Reading the interface of a minibinder for sigma-70

The starting design is a helical minibinder of 92 residues, modelled against RNA polymerase subunit sigma-70 from Chitinophaga, possibly just one domain of it.

Target: MELELLPDHQLLQLLSAGSQASYTVIYERYSEILFRHAYNMLEDRAEAEDVIQEVFLMLWTKRAGAAGAKSLSGYLYASVRNRILNHLTHQKVVDKYLDSIRTYMEAGGYTADELLREKELAAVIEREIEAMPPKMREIFLMSREQELSHKSIGELLNISDKTVKQQVYKAVKQLKGRVENFLKVIPIFF

Starting design: SDEFDEDFLRRADRAFRNGDGDDSREIFQEFFDRQQKFLIRLRREIDEEEREDFENLQDLQRLFLATAAAGEMPSRSFLLAFLIIAGPFLRR

Co-folded model of the target and the binder:
């Protein structure tokens, strides 16, 4: 049986029964992603490595209860979160960015659903751009990506700058409405 | 605007397009710092008609923090969403 192909739940059952092979598969599946998370928060390679070692040591030590976990990824991210908070406190860092993240995490704002919200926003925007009439999409992308004036766009496309302005306005209005609607559902999780 | 000058926006767009990396981490931290300064300034300057846009910018900042807390990097589409909502204020 290729252990690397097993879903997390089955790996957790094998881990709870003492499987070192399942532990290794879990480590290979998650260690790089978790390390990147810890390093992005701590900005210190040694501390991020310590966090990962602590998390996986605890996973092995408490493996007998692992079969009861609802989510392996949820458990691992929560464990990393708690270790990151400990390390941030010891750093005594005055960085407002890290302090804001710590405050957000202490308020319980981290969940798997929140990980998906930025990706959902990206998908909403990409779908709305693809749904634009082709000329509107072309004009909008030229305005935003190339930072061309409406007059320059008009010269390139052989249309009036008034038409360019109207198309950009309509495109921005459509996108703004979609973003606004997306944001109205965020408070459900906060 | 002072917080989101053209040079910084180009660097941010490159970082959001490329994703992970030490250089991207620095740009994302700088983006948050500039975003914070921008929102503090706007709070003093906005009128009642602009309040919804300002609140949406605050919501986008919270989404940025949620993404960062998860160890993920915001996408290029996030930068676009921010600029669309912020657009009326960027010339101030």

All structures and outcomes here are computed, not measured, and reflect how a prediction model rates each variant's interface.

The binder leans mainly on its third and fourth helices. Its Leu60 and Leu63 meet target Leu183 and Ile186, while its Leu80, Ile84 and Ile85 cover a surface that includes target Phe140, Leu175 and Val179. This design is the first reference, the running best on which each trial is built and against which it is judged.

Trial 1. Binder Arg25 has no steady partner, while Leu63 rests on target Glu118 and Ile186. What does R25Y + L63G do?

Result: Predicted affinity decreases, and the edits are dropped. The model cannot place this variant reliably. Glycine removes a packing side chain and may loosen the third helix, though the tyrosine could also contribute.

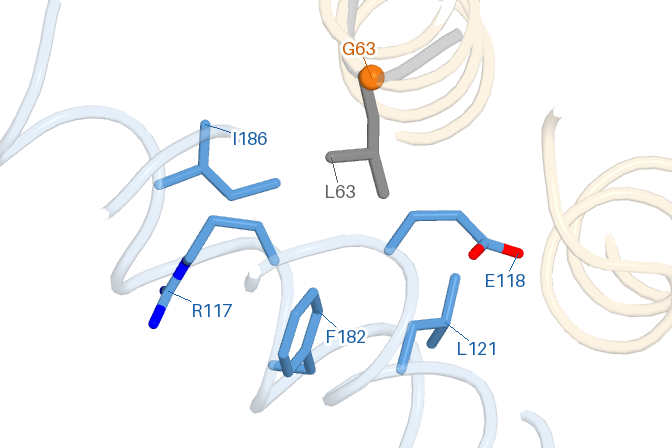
L63G near target Glu118 and Ile186, with the old side chain gray, the new one orange and target residues blue. Dashes in these pictures mark polar contacts in a single prediction; the text counts only contacts that most of the models share.

Trial 2. Binder Leu83, on the fourth helix, only grazes target Arg144. How does L83W fare?

Result: The score is about level, and the reference stays. Tryptophan finds no steady partner, so its bulk seems to go unused. The salt bridge from binder Arg76 to target Glu145 disappears without a net cost.

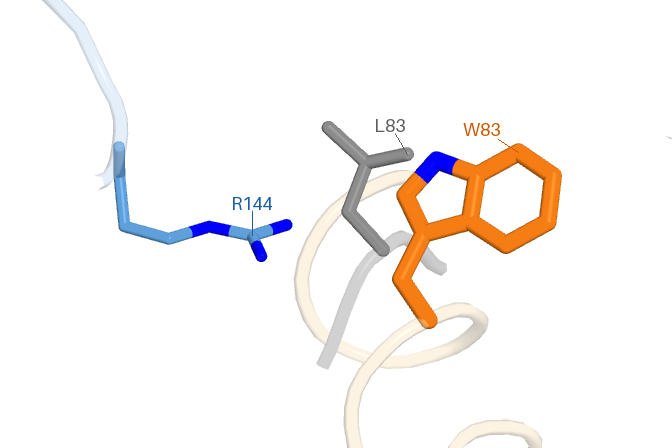
L83W beside target Arg144.

Trial 3. In the reference, binder Arg76 pairs with target Glu145 from the start of the fourth helix. What follows from R76L?

Result: The calculation disfavors it, so arginine stays. No dependable pose emerges. Leucine may suit this polar spot poorly, since the previous trial suggests that losing the bridge is not the whole explanation.

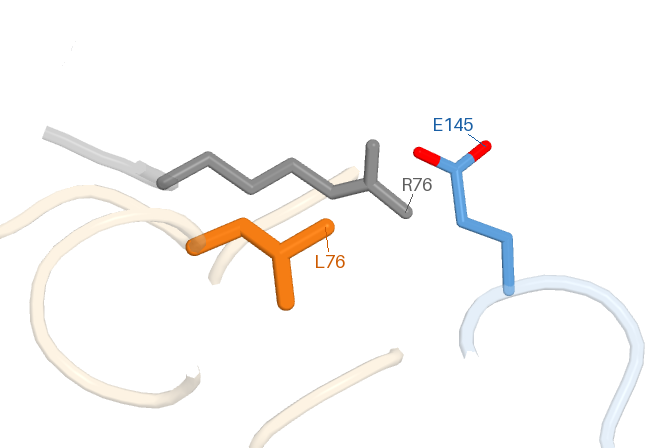
R76L beside target Glu145.

Trial 4. Binder Ile85, farther along that helix, lies against target Lys176 and Val179. What is the effect of I85W?

Result: A predicted loss, and the edit is set aside. The binder's placement becomes uncertain, perhaps because the large ring cannot fit where isoleucine does.

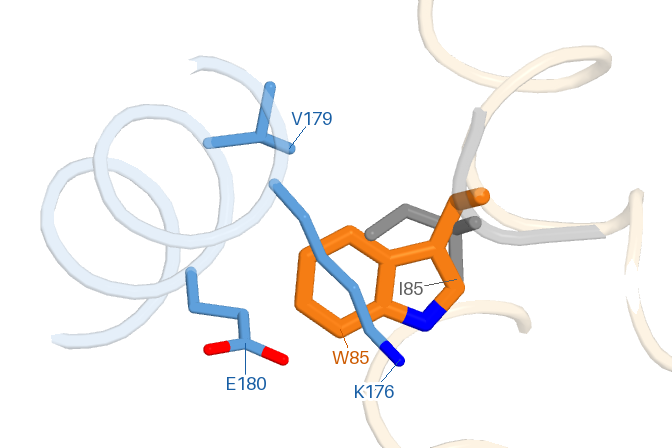
I85W near target Lys176, Val179 and Glu180.

Trial 5. Binder Ala69 touches target Met105, and binder Leu80 touches target Phe140. How does A69E + L80S compare?

Result: It is inferior by the score and is not kept. Without a trustworthy pose, either the added charge or the loss of leucine's nonpolar surface could be responsible.

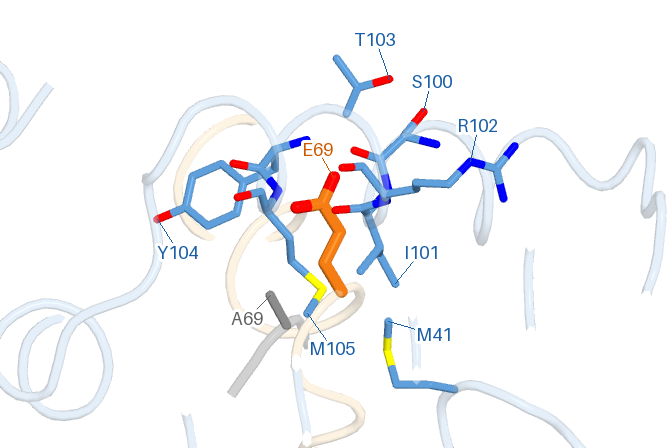
A69E near target Ile101, Tyr104 and Met105.

Trial 6. In the binder loop before the fourth helix, Glu72 forms a salt bridge with target Lys119, and Ser75 hydrogen-bonds to target Glu118. What happens with E72L + S75H?

Result: Predicted affinity decreases, leaving the reference in place. The model settles on no clear arrangement. Histidine may disrupt serine's close hydrogen bonding, but the two edits are not separated.

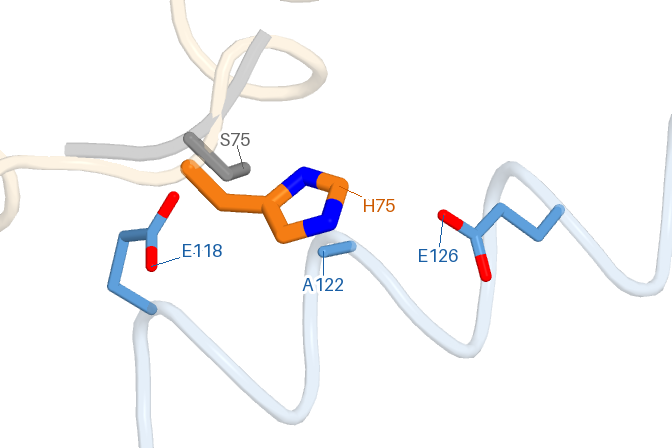
S75H near target Glu118, Ala122 and Glu126.

Trial 7. Binder Gln29 hydrogen-bonds to target Asp95 and touches Tyr97, while binder Ala68 meets target Tyr97 and Ile101. What comes of Q29S + A68Q?

Result: The calculation has no real preference, so neither edit is kept. The pose shifts, with the serine against target Tyr77 and the new glutamine hydrogen-bonded to target Arg81. New contacts appear to offset the lost ones.

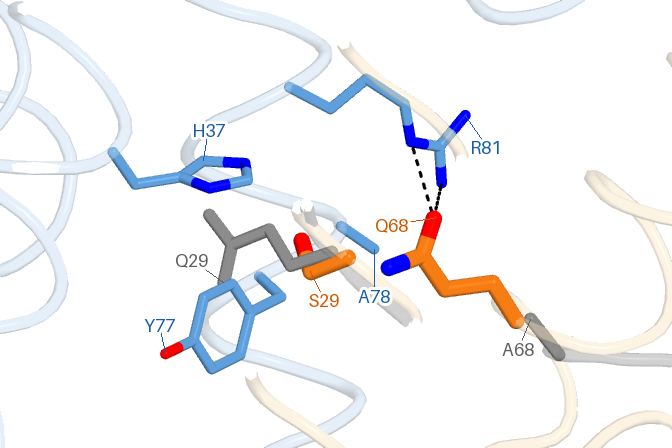
Q29S + A68Q near target His37, Tyr77 and Arg81.

Trial 8. Binder Leu65 brushes target Ile101 and Tyr104, and binder Phe78 lies on target Glu118. Where does L65A + F78A rank?

Result: The pair is disfavored by the calculation and discarded. Its pose is unresolved. Trimming two large nonpolar side chains may weaken packing at the interface or within the binder.

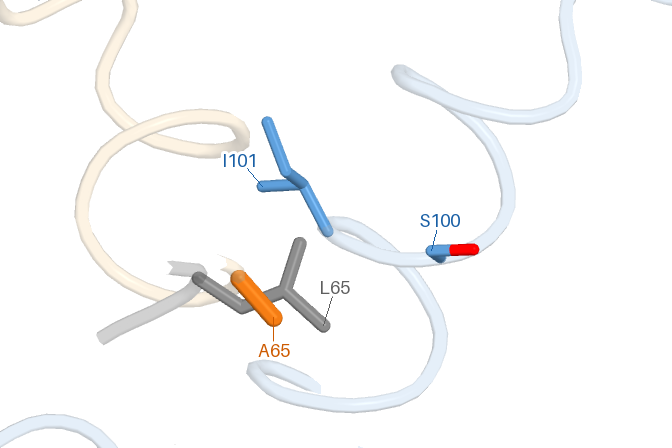
L65A near target Ser100 and Ile101.

Trial 9. Binder Asp59, on the third helix, just reaches target Leu183. What does D59R do?

Result: Predicted affinity increases greatly, and this variant becomes the reference. Arginine hydrogen-bonds to the backbone of target Leu183 and Ile186 and lies along both, as well as Ile188. The pose shifts, bringing binder Gln58 and Arg62 onto the target's terminal loop. Arginine probably suits the site because it is long enough to pack there and, unlike aspartate, can donate hydrogen bonds to backbone carbonyls.

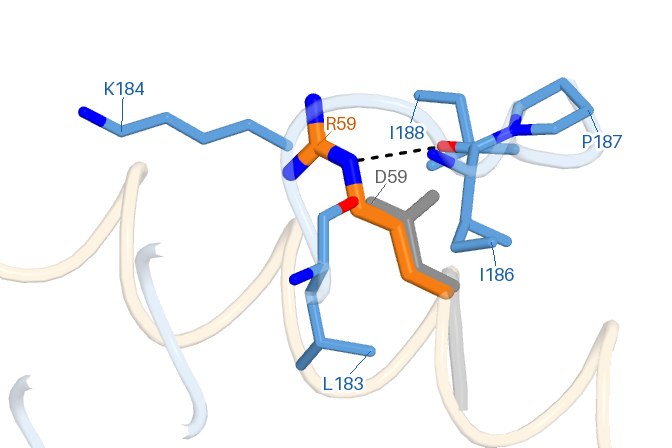
D59R near target Leu183, Ile186 and Ile188.

Trial 10. Binder Asp13, on the first helix, lacks a steady partner, and Phe78 now only skims target Glu118 and Leu121. How does D13R + F78L fare?

Result: It is superior by the score, and both edits join D59R in the reference. Leucine settles against target Glu118, and arginine grazes target Glu147. Binder Gln29 and Phe32 also engage target Arg81. A better fit or a more suitable charge could explain the gain, and neither edit can be credited alone.

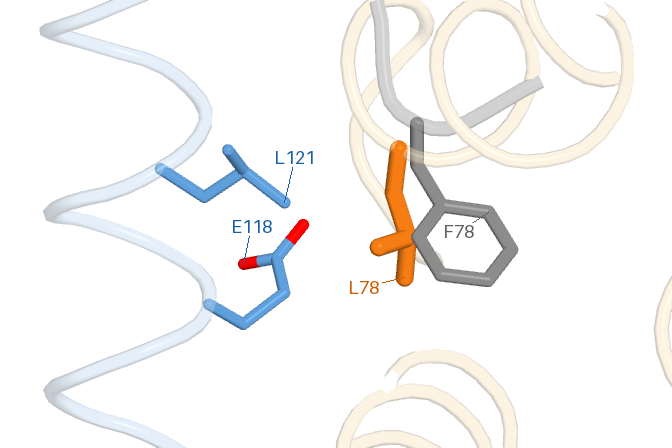
F78L beside target Glu118 and Leu121.

Trial 11. Binder Arg25 lightly touches target Ser71 and Ser73. Binder Gln58 meets target Tyr97 and Ile188 and hydrogen-bonds to the Phe189 backbone. What follows from R25E + Q58L?

Result: Predicted affinity hardly moves, and the reference stands. Glutamate has no lasting contact, while leucine lies against target Ile188 and Phe190. Nonpolar packing may make up for the lost hydrogen bond.

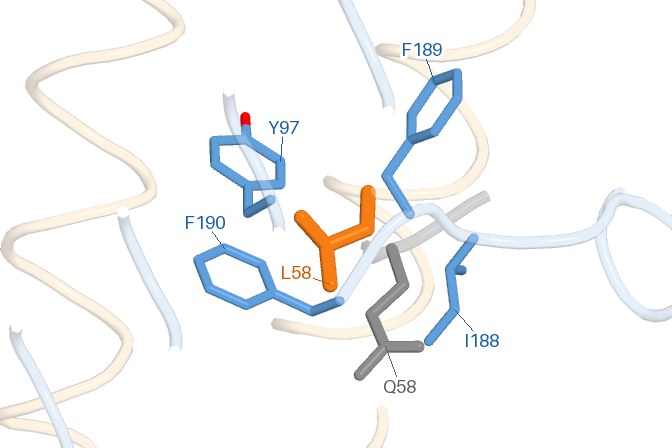
Q58L among target Tyr97, Ile188, Phe189 and Phe190.

Trial 12. Binder Arg62 contacts target Tyr104, Ile186, Pro187 and Phe189 and forms a salt bridge with Glu114. Binder Ala69 scarcely reaches target Thr111. What is the effect of R62I + A69E?

Result: There is no clear predicted gain or loss, and the pair is dropped. Isoleucine keeps only target Tyr104, and glutamate brushes target Arg81, Asn82 and Met105. The contacts do not explain why this costs so little. Tolerance of A69E here points toward L80S in trial 5, although the reference has changed.

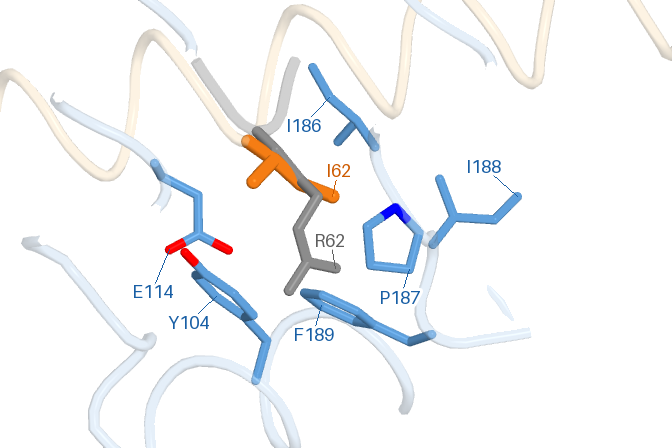
R62I near target Tyr104, Glu114 and Phe189.

Trial 13. Binder Phe32 rests on target Arg81, and binder Arg62 again spans target Glu114 and the terminal loop. How does F32L + R62I compare?

Result: It roughly ties with the reference, which is retained. In a shifted pose, isoleucine meets target Glu114 and Phe189, and leucine grazes target Arg102. Binder Gln29 and Asp33 also turn to that arginine, suggesting that the second helix has comparable alternative partners.

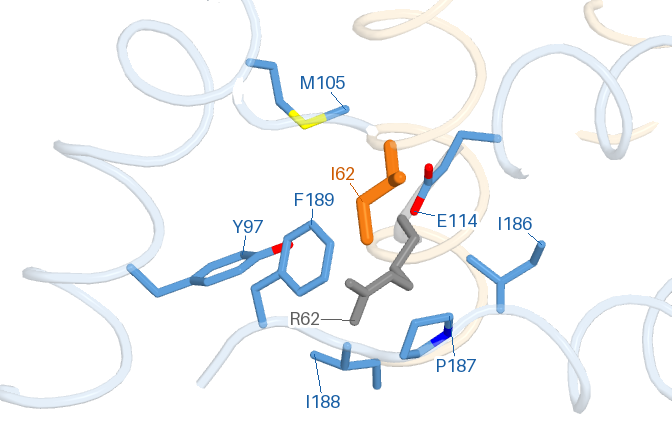
R62I near target Met105, Glu114 and Phe189.

Trial 14. Binder Glu72 now makes only glancing contact with target Lys70, Leu115 and Lys119. What happens with E72W?

Result: The score is much the same, so glutamate stays. Tryptophan lies on target Leu115 and Lys119, but binder Gln29 and Phe32 lose target Arg81, which may cancel any benefit. This tolerance makes S75H the likelier cause in trial 6.

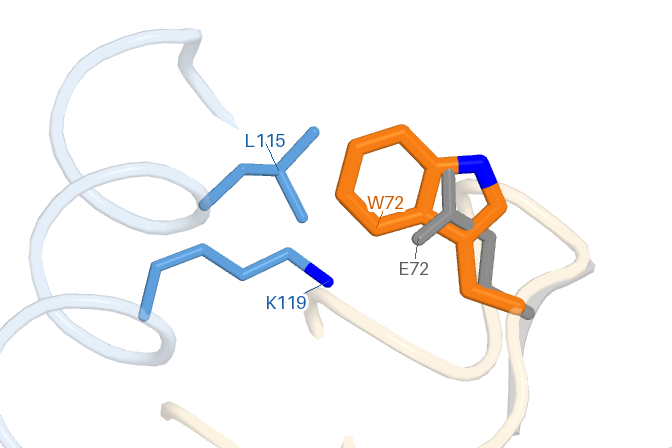
E72W beside target Leu115 and Lys119.

Trial 15. Binder Ala70, late in the third helix, touches target Leu115. What comes of A70M?

Result: The calculation favors neither version, and alanine remains. Methionine reaches target Thr111 as well as Leu115, while binder Gln61 loses target Phe189, possibly an even trade.

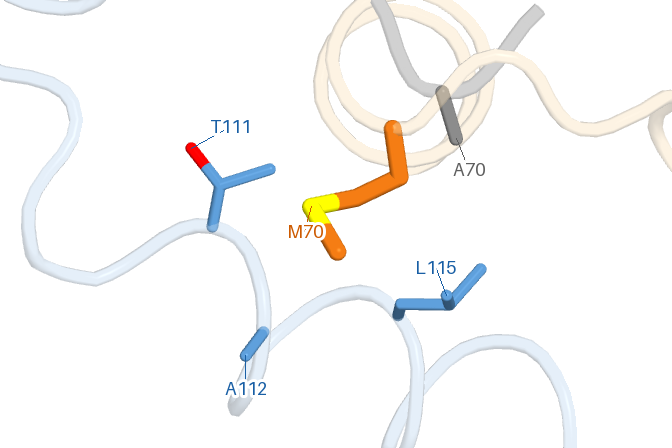
A70M near target Thr111, Ala112 and Leu115.

Trial 16. Binder Arg76 pairs with target Glu145 but sits near the like charge of Arg144. Binder Leu80 rests on target Phe140 and Arg144. Where does R76Y + L80E rank?

Result: Predicted affinity is essentially unchanged, and the edits are not kept. Both new side chains lie against target Arg144, and glutamate forms a salt bridge with it. That pairing and the relief of repulsion may offset the lost contacts, compensation that R76L and L80S presumably lack.

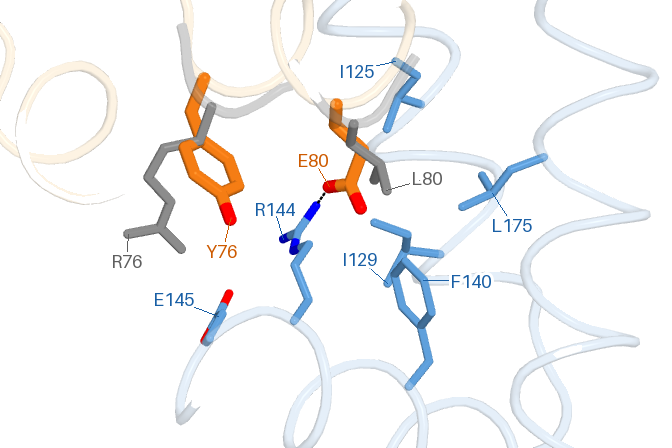
R76Y + L80E near target Phe140, Arg144 and Glu145.

The best design overall carries D13R + D59R + F78L. It is far superior to the start by the score, and its interface is predicted with confidence.

Final design: SDEFDEDFLRRARRAFRNGDGDDSREIFQEFFDRQQKFLIRLRREIDEEEREDFENLQRLQRLFLATAAAGEMPSRSLLLAFLIIAGPFLRR

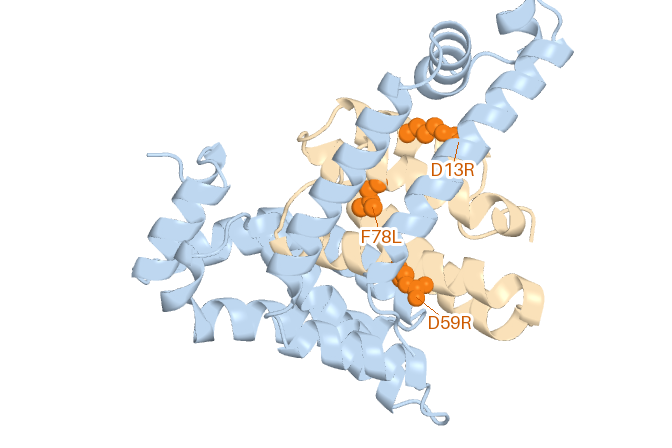
The final complex, with the target pale blue, the binder pale orange and side chains that differ from the start as orange spheres.

The predictions favor, above all, arginine at binder position 59, reaching the backbone of target Leu183 and Ile186. They also favor binder Arg13 and Leu78 as a pair. Nonpolar binder residues Leu60, Leu63, Leu65, Ile84 and Ile85 supply much of the modelled packing, and the small, polar Ser75 holds target Glu118. Binder positions 76 and 80 accept arginine with leucine or tyrosine with glutamate.

The calculations argue against tryptophan at binder position 85 and leucine alone at 76. On the weaker evidence of paired edits, they also discourage very small side chains at 63, 65, 78 and 80, and histidine at 75. Extra bulk at 70, 72 or 83 is tolerated but brings no predicted gain.